# Editing a nanobody against a DUF985 domain-containing protein

The surface this nanobody covers on its target, a DUF985 domain-containing protein, combines a proline-rich stretch, an exposed phenylalanine and scattered charged side chains. All structures here are models, so every effect on binding is a prediction rather than a measurement.

Target sequence: MEVCVHQRASTLIEKLNLKPHPEGGHFAEVYRSSSTVQPYDDRSERSAVTTIYFLLLAGELSRWHQVCSDELWHHYEGSPLELQLIDPQTWERKCLLLGPEGSGGEAVRVVPGGCWQAARTTGEYTLVGCTVAPGFEYGDYKLFFEDSDEVEEIRRRFPELTGFL

Starting nanobody sequence: QVQLQESGGGLVQAGGSLRLSCTYSGQTSDIYLMGWFRQAPGKERETVATIDWDDDDAQYADAVKGRFTISRDNAKDTVYLEMNSLKPEDTAVYYCASFFTKESGGTKINWGQGTQVTVSS

Here is the predicted structure of the unmutated complex.
Amino acid sequence: MEVCVHQRASTLIEKLNLKPHPEGGHFAEVYRSSSTVQPYDDRSERSAVTTIYFLLLAGELSRWHQVCSDELWHHYEGSPLELQLIDPQTWERKCLLLGPEGSGGEAVRVVPGGCWQAARTTGEYTLVGCTVAPGFEYGDYKLFFEDSDEVEEIRRRFPELTGFL
Amino acid sequence: QVQLQESGGGLVQAGGSLRLSCTYSGQTSDIYLMGWFRQAPGKERETVATIDWDDDDAQYADAVKGRFTISRDNAKDTVYLEMNSLKPEDTAVYYCASFFTKESGGTKINWGQGTQVTVSS
Repeated sequence: MEVCVHQRASTLIEKLNLKPHPEGGHFAEVYRSSSTVQPYDDRSERSAVTTIYFLLLAGELSRWHQVCSDELWHHYEGSPLELQLIDPQTWERKCLLLGPEGSGGEAVRVVPGGCWQAARTTGEYTLVGCTVAPGFEYGDYKLFFEDSDEVEEIRRRFPELTGFL
Repeated sequence: QVQLQESGGGLVQAGGSLRLSCTYSGQTSDIYLMGWFRQAPGKERETVATIDWDDDDAQYADAVKGRFTISRDNAKDTVYLEMNSLKPEDTAVYYCASFFTKESGGTKINWGQGTQVTVSS
């Protein structure tokens, strides 16, 4: 079992040229539109859309982070993915399952811009697409580290989520 | 456990250059990524640049692309950040970090103590 997952993960990493990310897991940018848009907020121009492959293995986390734009998660392969969302304006929390038909989850999930998000696979691995529109730039991205105020808020408000820290 | 020591920070005028160094020692066997991060007063810590441990492939925040270069010298156990064309908004404490795969899964991050970079106009 573990050997087969290692082979599939290694194949995906090599075939898709995936690289490690500080958020966790492995990723590769698939597309960055050459067309630009002006976001309706205070940001300067952005690519119209960006999308990546993102691979999470058992035990890995997509660490808590925030993106200014909407982010769509698409399930491609492997076990369903557990996606945790927190709205920092209302403190509403959702646990969404991303997975194929019959898994109890949905194949596409949306994280609205500004929400805090984290994820983990429910099995040995999950390969997803992550699409951001207006397109991703690091200036729009905030990764929450262990000593951040955001992680402290999560610990205080949602002690059941310490497994995502 | 890996030990990280940053150096090279200081006061520089806008348009100037600095080179930060991060010397690493101790157990490096499970490192997969290293990087430079920064935290300006009243702001969140943000990614500046990362370097893939296996092939030295680099990634950069948009704000520093073309101005900063991350590199690694294995003979000296050091990761560098060459900072050129510095701007006042680059003023921050700069941290070196190493990223490990935990035995239980997930990522462990070891941080250095940080080095202050101040860019005056």

Numbering runs sequentially along each chain and follows no antibody scheme. Initially, the binder's three recognition loops, CDR1, CDR2 and CDR3, gather around target Pro20, His21 and Pro22. Binder Phe37, Arg45, Ile109 and Trp111 surround target Phe145. Salt bridges join binder Asp55 to target Lys19 and binder Arg45 to target Asp147.

Each variant is built on the running best and compared with it, beginning with the starting design. Edits always refer to the binder.

## p.Phe99Ser

The CDR3 edit p.Phe99Ser is predicted to be very harmful. Binder Phe99 rests against target Pro22, and aromatic rings make good partners for proline. With serine, the model cannot place the binder reliably. A small polar side chain probably leaves too little nonpolar surface here, and the starting design stays.

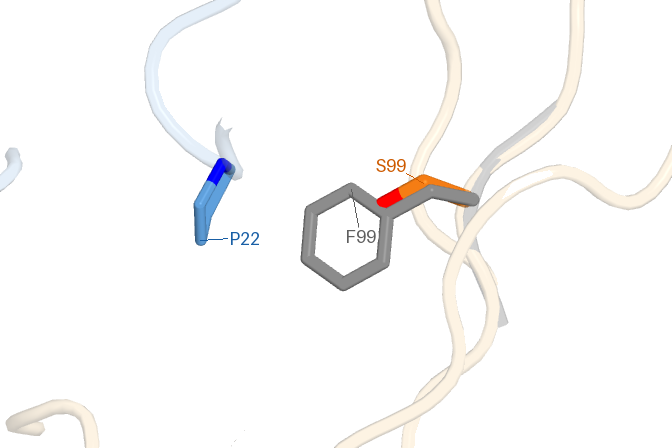
Binder p.Phe99Ser is overlaid on the earlier pose beside target Pro22, with the old side chain gray, the new one orange and target residues blue. Here and below, any dashes link polar atoms that lie close in one sampled model; only those that persist from model to model count as bonds in the text.

## p.Tyr32Leu and p.Ser104Thr

Together, p.Tyr32Leu in CDR1 and p.Ser104Thr in CDR3 are predicted to be harmless, though no improvement. Leucine keeps the tyrosine's contact with target Pro20, suggesting that an aliphatic side chain can also serve. Neither residue at binder position 104 consistently reaches the target. The pair is not kept.

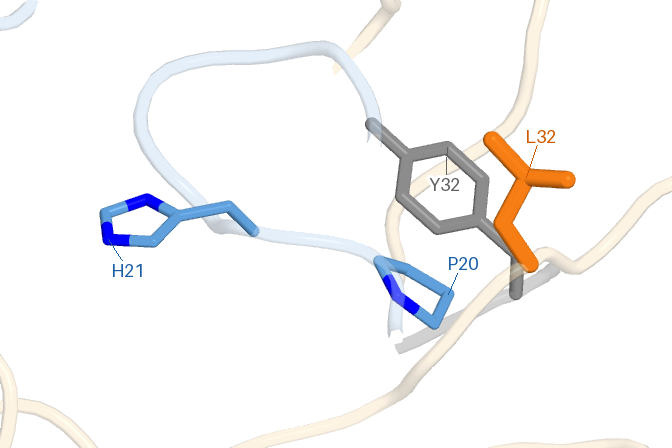
Binder p.Tyr32Leu is shown with target Pro20 and His21.

## p.Asp57Ser and p.Ser104Gly

With p.Asp57Ser in CDR2 and p.Ser104Gly in CDR3, expected binding is about unchanged. Binder Asp57 only grazes target Lys19, whereas serine lies against it, perhaps trading a weak charge attraction for closer contact. Position 104 still has no lasting partner. Neither edit goes forward.

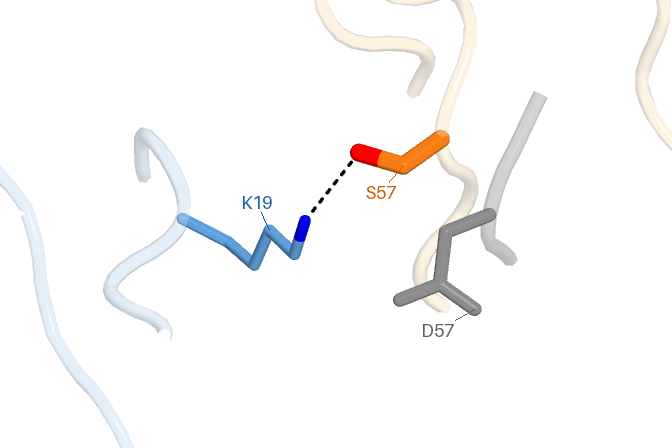
Binder p.Asp57Ser is shown with target Lys19.

## p.Thr101Tyr

The CDR3 edit p.Thr101Tyr is predicted to be helpful. The threonine has no consistent target contact, but the longer tyrosine reaches target Glu60. Elsewhere, binder Gln59 meets target Phe27, and binder Thr107 gains a side-chain hydrogen bond to target Arg63. The ring plausibly fills unused space and steadies the loop. This variant becomes the running best.

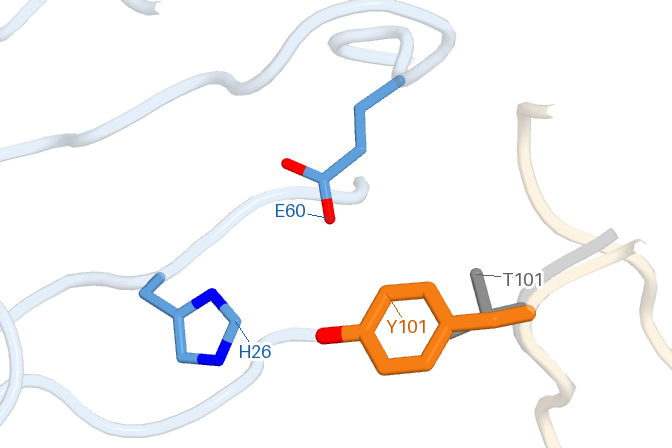
Binder p.Thr101Tyr is shown with target His26 and Glu60.

## p.Tyr32Phe and p.Thr107Ser

Combining p.Tyr32Phe in CDR1 with p.Thr107Ser in CDR3 is expected to give a weaker binder. Phenylalanine still meets target Pro20, but serine only brushes target Arg63, where threonine forms a hydrogen bond. Binder Tyr101 adds a contact with target Val3. This variant alone cannot show which edit is costly, and both are dropped.

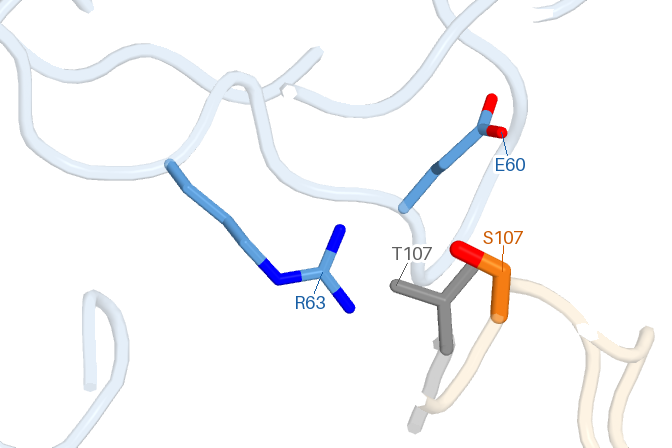
Binder p.Thr107Ser is shown with target Glu60 and Arg63.

## p.Thr107Ser

By itself, p.Thr107Ser is predicted to be harmless. The hydrogen bond to target Arg63 gives way to glancing contacts with target Gly59 and Arg63. Binder Glu44 also leaves target Lys142, and binder Ala61 leaves target Tyr138. These interactions appear dispensable here, which points to p.Tyr32Phe in the previous loss. With nothing gained, Thr107 stays.

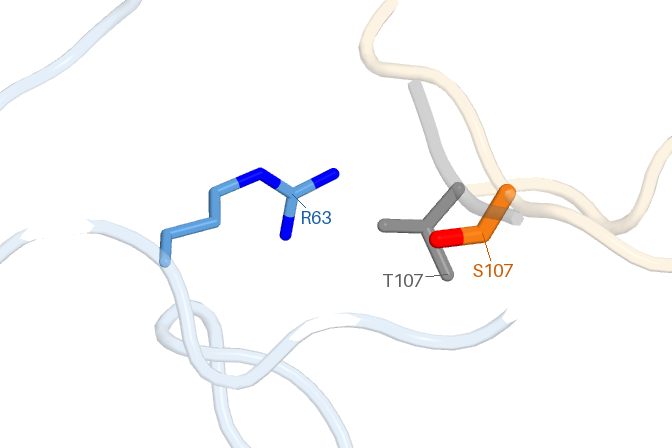
Binder p.Thr107Ser is shown with target Arg63.

## p.Tyr32Phe and p.Leu33Met

The neighboring CDR1 edits p.Tyr32Phe and p.Leu33Met are predicted to be harmful as a pair. Phenylalanine retains target Pro20, and the more flexible methionine covers target Pro20, His21 and Pro22 just as leucine does. Binder Gln59 loses target Phe27, but the contacts at the edited positions offer no explanation. The running best stands.

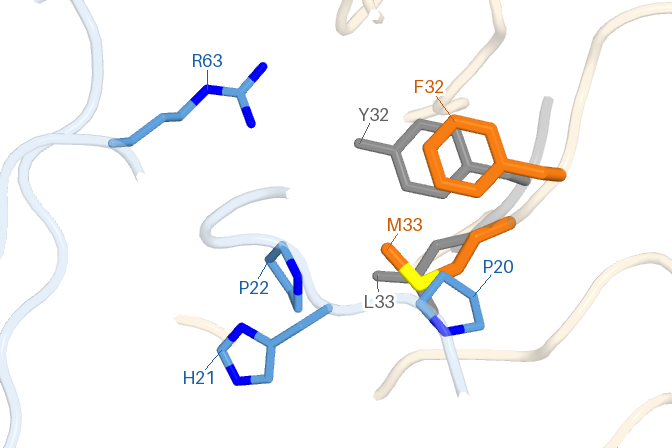
Binder p.Leu33Met and p.Tyr32Phe are shown with target Pro20, His21, Pro22 and Arg63.

## p.Asp52Asn and p.Phe99Tyr

A much weaker binder is expected from p.Asp52Asn in CDR2 together with p.Phe99Tyr in CDR3. Beforehand, binder Asp52 touches target Pro20 and binder Phe99 touches target Pro22. Afterward, no dependable binding arrangement emerges. Removing a charge or pushing a hydroxyl into a snug site could each be responsible. Both edits are discarded.

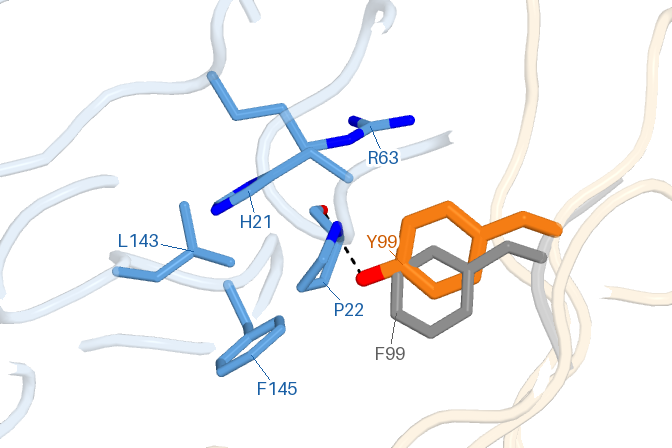
Binder p.Phe99Tyr is shown with target His21, Pro22, Arg63, Leu143 and Phe145.

## p.Asp57Gly and p.Tyr101Leu

Making p.Asp57Gly in CDR2 alongside p.Tyr101Leu in CDR3 is predicted to be very harmful. Glycine gives up the contact that Asp57 now has with target Lys19. Leucine meets target Val3 instead of Glu60, and binder Thr107 loses its hydrogen bond to target Arg63. The result fits a useful role for tyrosine at 101, although glycine may also loosen CDR2. Neither edit is kept.

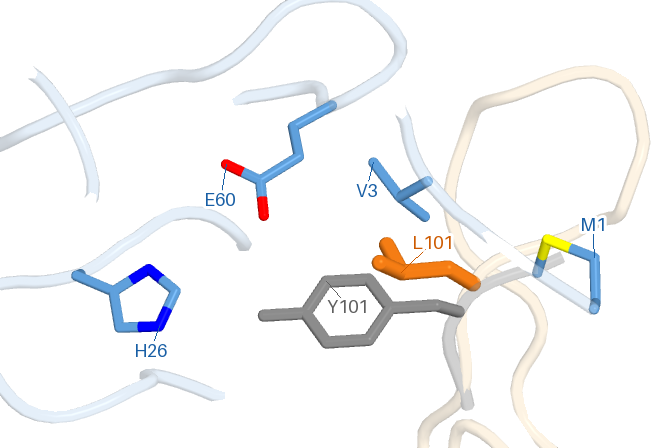
Binder p.Tyr101Leu is shown with target Met1, Val3, His26 and Glu60.

## p.Tyr32Phe

On its own, p.Tyr32Phe is predicted to be harmful. Both rings lie against target Pro20, so the contacts do not explain the cost of removing the hydroxyl. The edit could nevertheless account for the losses in both earlier pairs containing it. The running best keeps Tyr32.

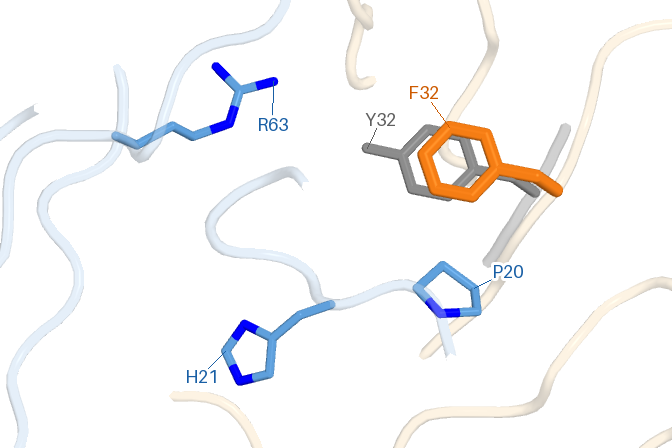
Binder p.Tyr32Phe is shown with target Pro20, His21 and Arg63.

## p.Ile109Phe

The CDR3 edit p.Ile109Phe is expected to make a far weaker binder. Isoleucine sits against target Arg63 and Phe145, and phenylalanine keeps those contacts while adding target Leu143. Binder Glu44 gains a salt bridge to target Lys142, but binder Phe37 loses a contact with target Pro22. The larger ring may crowd the interface despite the added contacts. Ile109 stays.

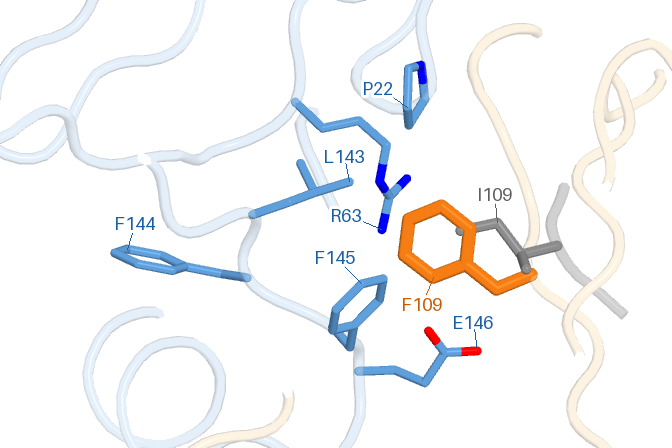
Binder p.Ile109Phe is shown with target Pro22, Arg63, Leu143, Phe144, Phe145 and Glu146.

## p.Thr107Ala

For p.Thr107Ala, the prediction is a weaker binder. Alanine has no hydroxyl and can hydrogen-bond to target Arg63 only through its backbone. Since serine is tolerated without threonine's bond to Arg63, losing that bond is unlikely to be the whole reason. A small hydroxyl-bearing residue may simply suit this polar spot or the loop's shape. The edit is dropped.

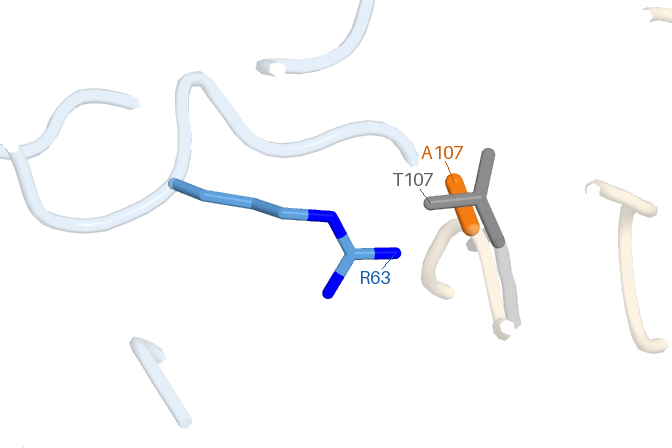
Binder p.Thr107Ala is shown with target Arg63.

## p.Tyr32Phe and p.Gly105Ala

Pairing p.Tyr32Phe in CDR1 with p.Gly105Ala in CDR3 is predicted to be helpful. The binder settles into a different position, where Phe32 spans target Pro20, His21 and Pro22, rather than Pro20 alone. Binder Leu33 gives up Pro20 and His21, and binder Phe37 gives up Pro22. Binder Tyr101 gains target His26, while binder Glu44 meets target Asp149 and hydrogen-bonds to its backbone.

Alanine at 105 only skims target Gly59, as glycine does. Yet p.Tyr32Phe alone is predicted to be harmful on the same background, so the alanine makes the difference, perhaps by restricting the CDR3 backbone. Whether it would help with Tyr32 is untested. Both edits enter the running best.

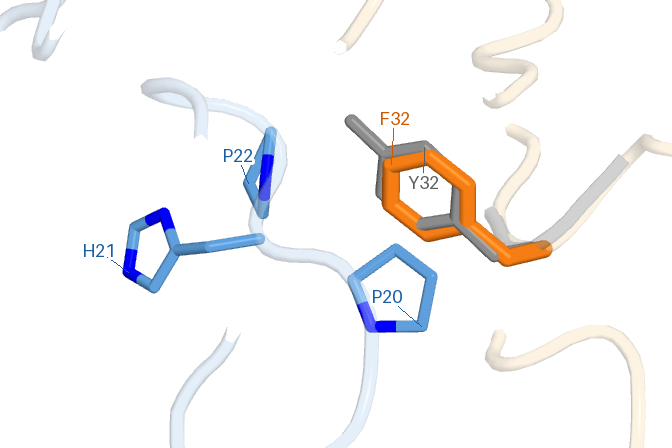
Binder p.Tyr32Phe is shown with target Pro20, His21 and Pro22, with the old binder overlaid on the new pose.

## p.Phe99Val and p.Tyr101Arg

The CDR3 edits p.Phe99Val and p.Tyr101Arg are together predicted to be very harmful. In the running best, Phe99 meets target Pro22, while Tyr101 touches target Pro20, His26 and Glu60 and hydrogen-bonds to Glu60. Arginine could in principle pair with that glutamate, but the model finds no trustworthy placement for the variant. Losing both rings probably removes too much fitted surface, though the blame cannot be divided. The running best is unchanged.

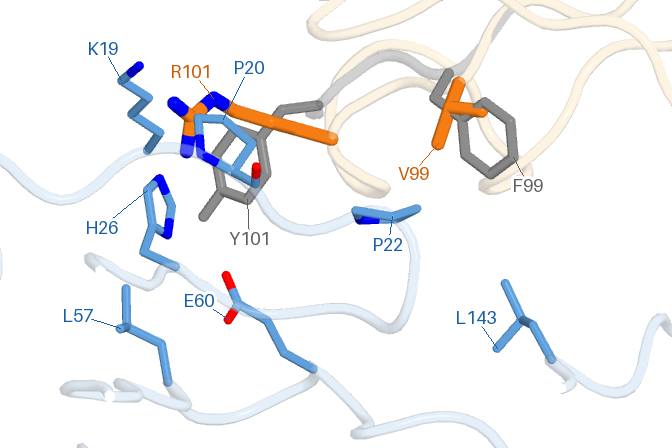
Binder p.Tyr101Arg and p.Phe99Val are overlaid on the earlier pose with target Lys19, Pro20, Pro22, His26, Leu57, Glu60 and Leu143.

## p.Thr107Ser and p.Lys108Arg

With p.Thr107Ser and p.Lys108Arg in CDR3, the variant is expected to be a much weaker binder. Serine preserves threonine's hydrogen bond to the target His21 backbone and its backbone bond to target Arg63, but loses its contact with target Pro22. Arginine at 108 lacks even the lysine's faint touch on Arg63, and binder Tyr101 no longer lies against target Glu60. Threonine's methyl group may matter more in the new position, or arginine may disturb the loop. Neither edit is kept.

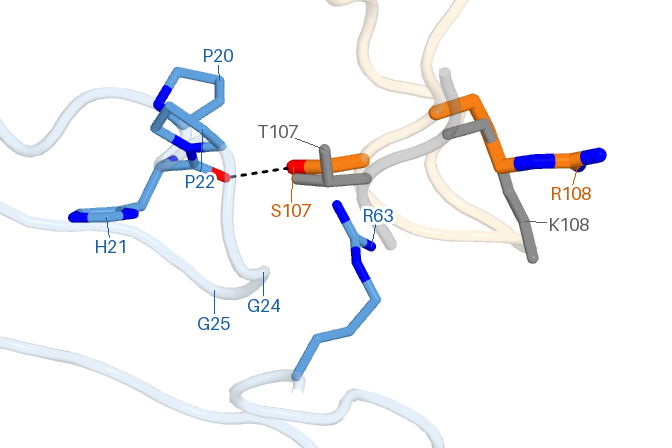
Binder p.Thr107Ser and p.Lys108Arg are shown with target Pro20, His21, Pro22, Gly24, Gly25 and Arg63.

## The overall best design

The best design carries p.Tyr32Phe, p.Thr101Tyr and p.Gly105Ala. It is expected to be a much stronger binder than the starting design, with moderate confidence in the modeled interface.

Final nanobody sequence: QVQLQESGGGLVQAGGSLRLSCTYSGQTSDIFLMGWFRQAPGKERETVATIDWDDDDAQYADAVKGRFTISRDNAKDTVYLEMNSLKPEDTAVYYCASFFYKESAGTKINWGQGTQVTVSS

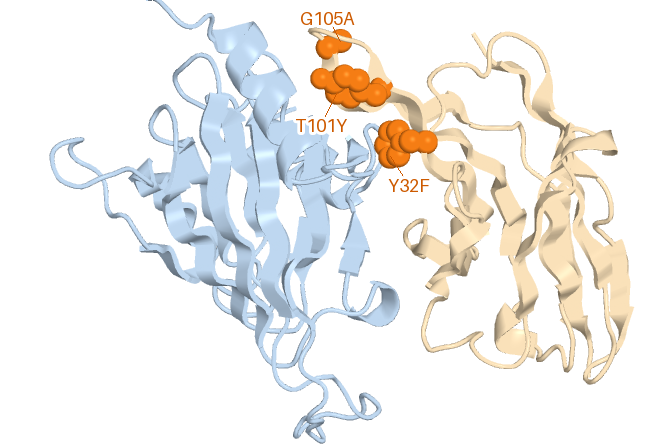
The final complex shows the target in pale blue and the binder in pale orange, with side chains that differ from the start as orange spheres.

## What this target wants from a binder

The predictions favor nonpolar cover over target Pro20 to Pro22, supplied by binder Phe32, Leu33 and Phe99. Every variant replacing Phe99 fares very badly, although only serine is tested alone. They also favor tyrosine at binder position 101, whose ring and hydroxyl suit the site beside target His26 and Glu60. At 107, threonine offers both hydrogen bonding and contact with target Pro22.

Around target Phe145, the preferred model retains binder Phe37, Arg45, Ile109 and Trp111. Its salt bridges link binder Asp55, Arg45 and Asp62 to target Lys19, Asp147 and Arg46, respectively, though none is tested directly.

The predictions argue against phenylalanine at binder position 109, alanine at 107, and phenylalanine at 32 without Ala105. Among the variants tried, they favor Phe32 and Ala105 as a pair, together with Tyr101.